Researcher: Which surface of the target does this antibody Fv cover?

Modeller: It covers strands, neighbouring loops and the C-terminal tail of thiamine biosynthesis protein ThiS from Methanobrevibacter arboriphilus. Every structure and binding outcome here is computed, not measured.

Researcher: The target sequence is: MSFTLIFENKKEDKELTEEICVQDVLNDLDVSIESTVVKKNGEIVEEEAIIKEGDEVQIIQIVYGG

The starting binder is: VH: QVQLQESGPGLVKPSETLSLTCTVSGGSSSISRQIWGWIRQPPGKGLEWIGSIIPGREPIYNPSLKSRVTISVDTSKNQFSLKMNSMTAADTAVYYCARLGYVIVDGGNDYAFVYFEYWGQGTLVTVSS VL: QSALTQPPSVSGAPGQRVAISCTGSSANISSGLYVHWYQQLPRTAPKLLIYGNSNRASGVPDRFSGSQSGTSASLVITGLQPEDEADYFCQSYDDNLGMQVFGTGTKVTVL

Predicted starting complex, target first:
């Protein structure tokens, strides 16, 4: 089982061994949630959204200050 | 179409705290999925970004104002707020709230650059004794 | 000492073409950074005109156009109308300052 991670202009297949959420992915990347927007399969989602096999998860860093 | 309305006192005494609220209505999206901001404009002068927030996340502030500004969100009321401490005459301005949009950099870039998509009508705040 | 500089004023007769420059640096105008434009009619809030260098916001007439080249951007108004008399501001992100910055503003006068 896997999902696709798109982050910092790189596309990577990630292993999905258990049910995880977007927040778990952000924690794993050590990325500040305060300055990101996450798309799952093209839809903006919240950090609690569950990641399933075959999902495409894009981490967009928002440049809106600081 | 989303609509924004600023509310709060029009007169603030020097050294006191400004408190403004932006009430959001219309639109099809949850306020919690959008980017919100505050901008000000001294009379007859240019625009200054104060700060921005995505609900549930820490706000980002103009570095020159950061020490005295707090932006917060109340999603149950569809409102977000600005507090600015230690007001002086230099802070006299029209204050605008806004919903931000974003542009993804070409070529699948994973960065979004923001613009101010919808603006409230503004509220004049005068700092005077 | 604004990061984005605009001429203070430009003018034209109805039907003419006017151009408004927004001059920055590689920290705030480049191929990887986008410029946006706002119209502010007298005694009103700013309104988005152009986003992402050249995209017109909904309801903006096609006589408004934007472009970016090098460290500068331009807003062009063709077929100038009396209702175009307003202040115009550019905006971008400044990577050195870590903040959103607005241009110094340009008053367009219709003669």

Modeller: HC and LC mark the binder's heavy and light chains, each numbered sequentially. HC CDR-H3 pairs backbone to backbone with target Q61 and V63, while CDR-H2 rests against target Y64 and G65.

Researcher: How do HC N109G, A112P and F113Y affect recognition?

Modeller: Predicted recognition suffers badly, with no reliable pose. HC N109 normally hydrogen-bonds to target N9, and HC A112 pairs with target Q61 and V63. Proline lacks a backbone NH and probably disrupts that pairing, though the step doesn't isolate it.

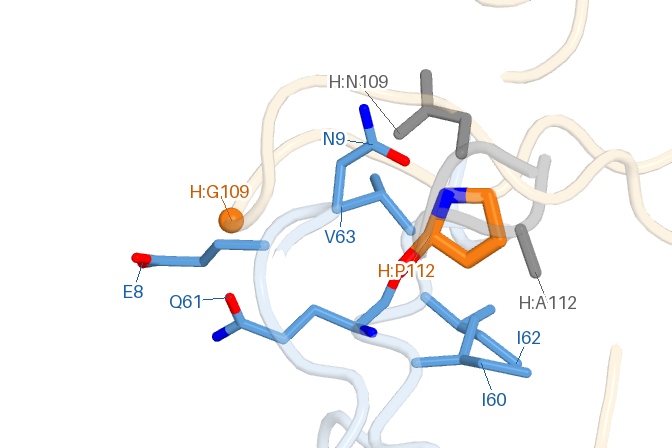
HC A112P and N109G near target N9, Q61 and V63, with old side chains gray, new ones orange and target residues blue. Throughout, dashed lines are the polar contacts of just the one model drawn; the text follows the consensus of the predictions, so the two can differ.

Researcher: Would HC Y102E with LC G98R be a step backward?

Modeller: Yes, modelled binding worsens greatly and the pose becomes uncertain. HC Y102 only grazes target V37, and LC G98 the terminal glycines, so lost contacts explain little. A charge beside valine may be unwelcome.

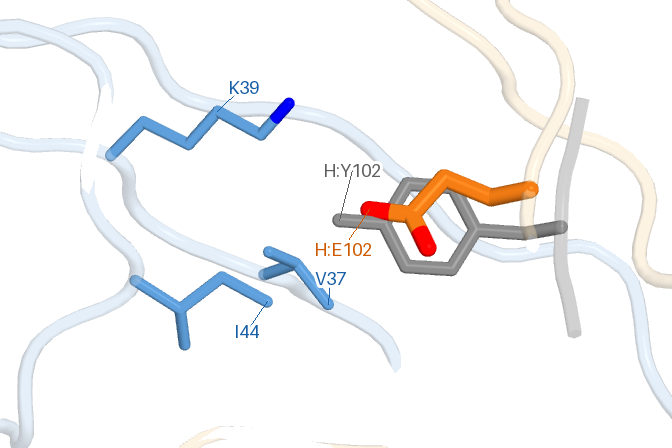
HC Y102E near target V37, K39 and I44.

Researcher: Is binding lost with HC S52N, D110E and Y111W?

Modeller: Predicted binding declines, without a dependable pose. HC S52 lies against target Y64, HC Y111 covers target Q61 and V63, and HC D110 hydrogen-bonds to target N9, Q58 and Q61. All three replacements are larger and may crowd these sites.

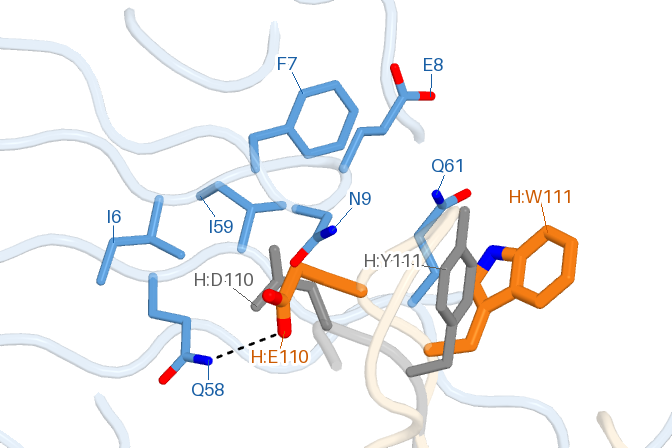
HC D110E and Y111W near target N9, Q58 and Q61.

Researcher: Does HC F113Y with LC S31A and G98E sacrifice strength?

Modeller: No, predicted strength improves, and this becomes the parent sequence. The contacts don't show why. HC Y113 keeps an aromatic ring on target V63, LC position 31 still has no steady partner, and LC E98 only brushes target G65 and G66, as glycine does.

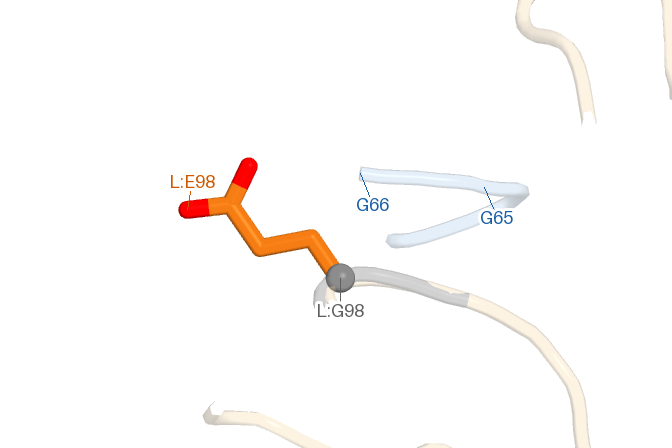
LC G98E near target G65 and G66, with the old binder laid onto the new pose.

Researcher: If we swap in HC R57E and L100G, does the binder hold on differently?

Modeller: Yes, its predicted hold is far weaker, with no trustworthy pose. HC R57 rests on target S32, while HC L100 has no steady target contact. Glycine there might loosen the base of CDR-H3, but this step cannot separate the two substitutions.

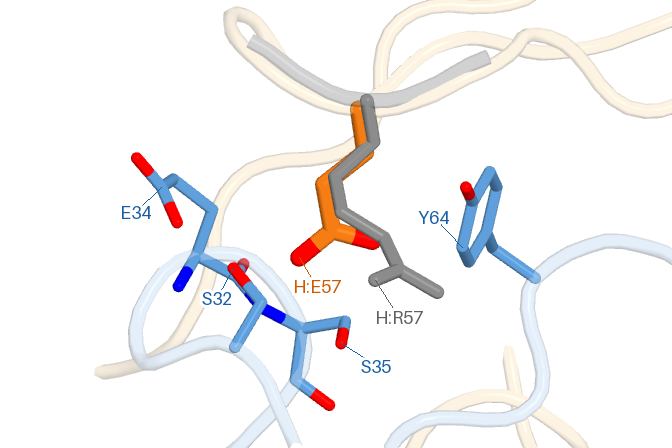
HC R57E near target S32 and E34, laid onto the earlier pose.

Researcher: Do HC I35L and V114K with LC E98G improve affinity?

Modeller: No, computed affinity drops sharply, and no clear pose emerges. HC I35 and V114 both contact target Y64, so lysine plausibly puts a charge where the ring needs nonpolar neighbours. LC E98G also undoes part of the accepted step.

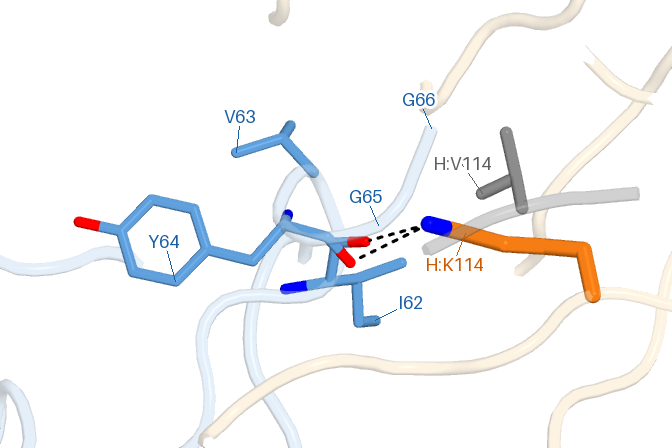
HC V114K near target I62, V63 and Y64.

Researcher: What do HC D110E and Y113D with LC Y93P do to recognition?

Modeller: Predicted recognition suffers greatly, and the pose shifts. HC E110 keeps the hydrogen bonds to target Q58 and Q61 but loses those to N9. Two aromatic rings leave target V63: LC P93 still contacts it, but HC D113 hardly does. HC R57 gains bonds to the target backbone, while HC I35 and S52 lose contacts with target Y64. Uncovering hydrophobic surface probably adds to the cost.

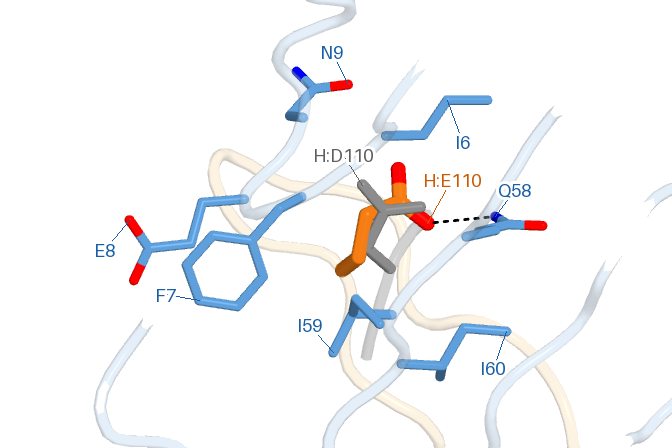
HC D110E near target E8, N9 and Q58.

Researcher: Would HC R57K and D110I set the binder back?

Modeller: Yes, expected binding is much worse, and its placement is unclear. Lysine keeps the positive charge near target S32, but isoleucine cannot make aspartate's side-chain hydrogen bonds around target N9 and Q58, making it the likelier cause.

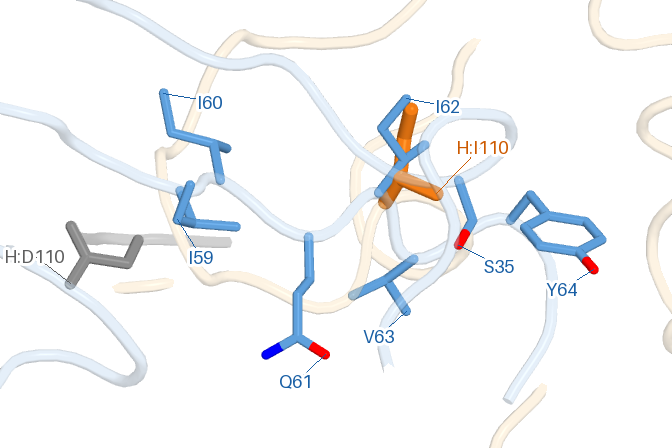
HC D110I near target I60, Q61 and I62, laid onto the earlier pose.

Researcher: Is binding lost with HC Y102A and D110H plus LC Q100Y?

Modeller: Predicted binding declines steeply, leaving no credible pose. In the parent sequence, HC Y102 covers target V37 and I62, which alanine is unlikely to reach. Histidine may fit the HC D110 network poorly, and LC Y100 adds bulk where glutamine skims the target's tail.

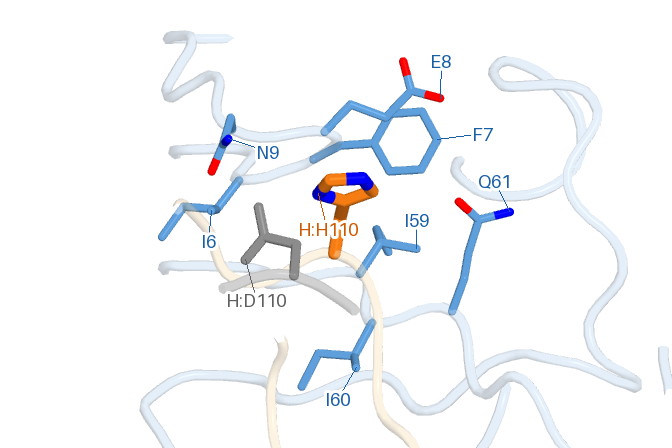
HC D110H near target F7, N9 and Q61.

Researcher: Do HC I35S, Y102S and V114L sacrifice strength?

Modeller: Yes, a great deal of predicted strength, and the pose is unresolved. The serines remove hydrophobic bulk beside target Y64, V37 and I62, while leucine reshapes another contact with Y64. Poorer packing is a reasonable inference.

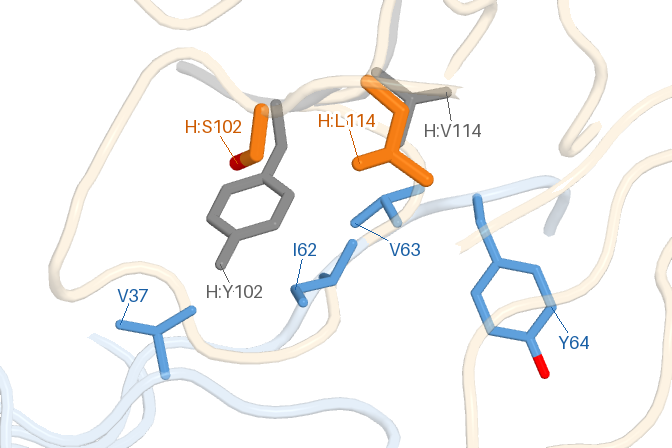
HC Y102S and V114L near target V37, I62 and Y64, laid onto the earlier pose.

Researcher: With HC E58G and A112M, does the binder hold on differently?

Modeller: Yes, its modelled grip is much poorer, with no settled pose. HC E58 bonds to target Y64 through its backbone, which glycine may make too flexible. HC A112 sits against target I62 within the paired strands, where methionine may not fit.

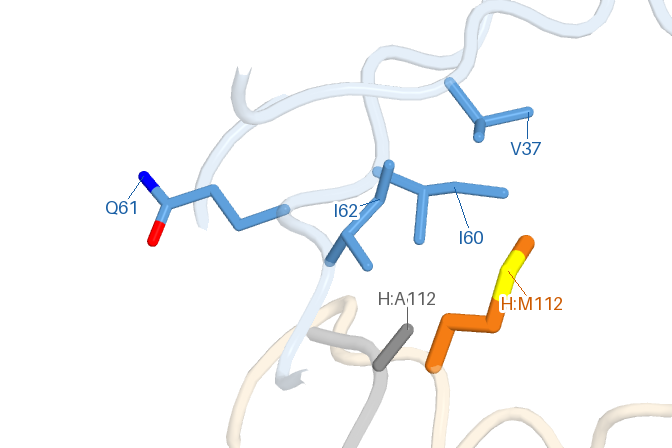
HC A112M near target V37, I60 and I62.

Researcher: Do HC D106E and V114I improve affinity?

Modeller: No, predicted affinity drops. HC I114 still contacts target Y64, but HC E106 loses aspartate's salt bridge to target K39, suggesting that length matters as well as charge. Elsewhere, contacts with target S32 and V37 and one hydrogen bond to N9 disappear.

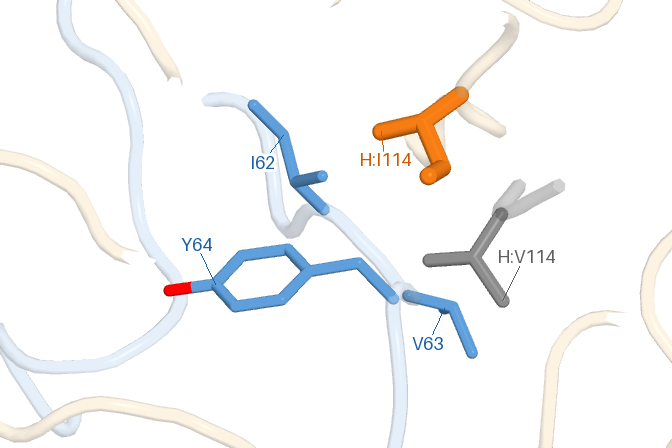
HC V114I near target I62, V63 and Y64.

Researcher: How does recognition respond to HC S52Y and Y102M with LC M99T?

Modeller: It suffers heavily in the prediction, which offers no firm pose. HC S52 hydrogen-bonds to the backbone of target Y64, in a space perhaps too small for tyrosine. Methionine replaces the ring on target V37 and I62, while LC M99 has only a glancing contact with target G65 to lose.

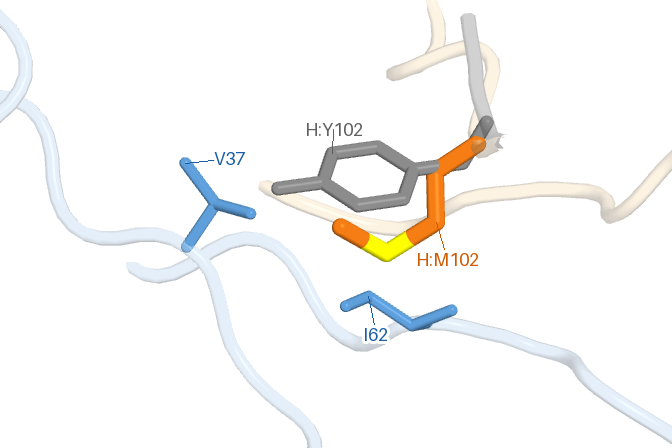
HC Y102M near target V37 and I62, laid onto the earlier pose.

Researcher: Would HC R57E with I60V be a step backward?

Modeller: No, a predicted step forward, and it becomes the parent sequence. Where arginine simply rests on target S32, HC E57 hydrogen-bonds to it and lies against target E34. HC V60 keeps the contacts with target Y64 and G65, and LC E98 gains a backbone bond to target G66. The new bonds may explain the gain, though neither substitution is isolated. This also points to HC L100G as the likelier problem in the earlier pairing.

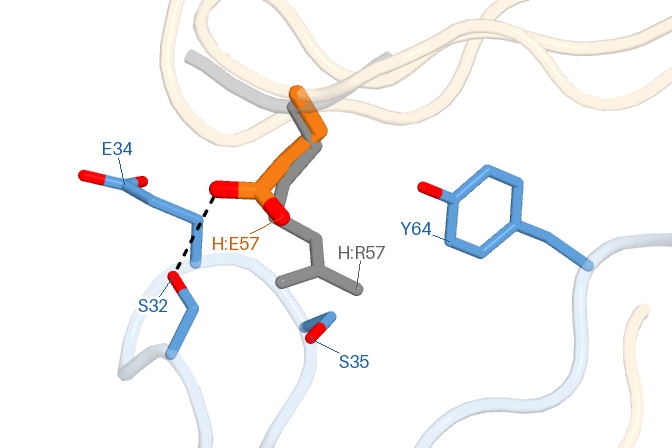
HC R57E near target S32, E34 and S35.

Researcher: Is binding lost with HC R33G and Y111L?

Modeller: Computed binding falls a long way, with no convincing pose. Glycine removes the HC R33 salt bridge to target E46, and leucine probably cannot span target E8, N9, Q61 and V63 as tyrosine does. Either loss could be responsible.

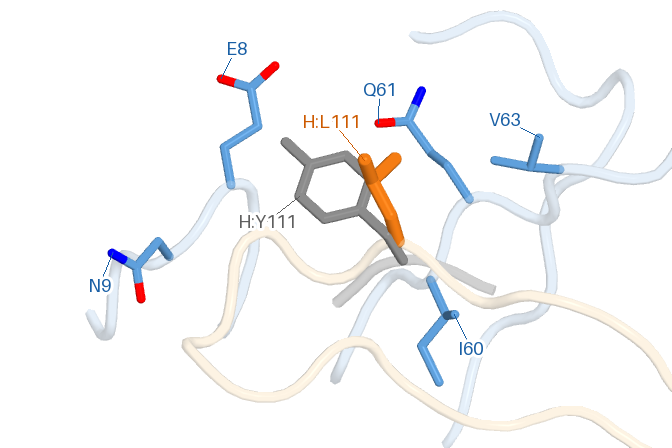
HC Y111L near target E8, N9, Q61 and V63.

Researcher: Which design is best overall?

Modeller: The one carrying HC R57E, I60V and F113Y with LC S31A and G98E. It is predicted to bind far better than the start, with moderate confidence in its interface.

Its sequence is: VH: QVQLQESGPGLVKPSETLSLTCTVSGGSSSISRQIWGWIRQPPGKGLEWIGSIIPGEEPVYNPSLKSRVTISVDTSKNQFSLKMNSMTAADTAVYYCARLGYVIVDGGNDYAYVYFEYWGQGTLVTVSS VL: QSALTQPPSVSGAPGQRVAISCTGSSANISAGLYVHWYQQLPRTAPKLLIYGNSNRASGVPDRFSGSQSGTSASLVITGLQPEDEADYFCQSYDDNLEMQVFGTGTKVTVL

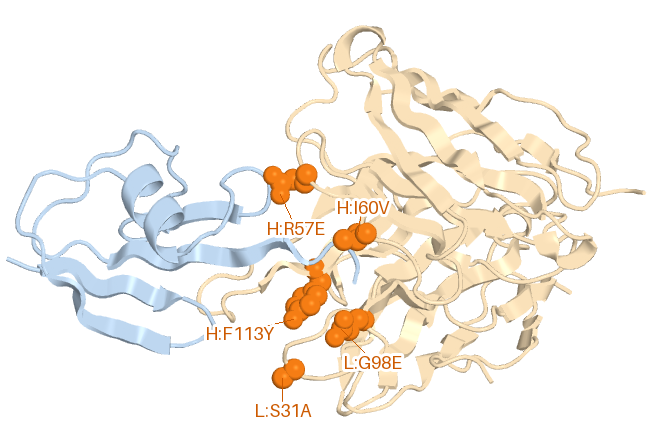
The final complex, with the target pale blue, the binder pale orange and side chains that differ from the start as orange spheres.

Researcher: What does this target want from a binder?

Modeller: The predictions favor a CDR-H3 backbone paired with target Q61 and V63, with a small alanine at HC 112 and aspartate at HC 110 bonding to target N9 and Q58. They favor aromatic rings at HC 111, HC 113 and LC 93 around target V63, and at HC 102 over target V37 and I62. Target Y64 is held by aliphatic HC I35, I54, V60 and V114 and a small, polar HC S52. Further out, HC R33 and D106 form salt bridges with target E46 and K39, HC E57 bonds to target S32, and the LC E98 backbone meets target G66.

They disfavor proline or bulk in the paired strand, charged or small residues at hydrophobic contacts, and lengthening the aspartates at HC 106 and 110. Because every step combines substitutions, these preferences for single positions remain inferences.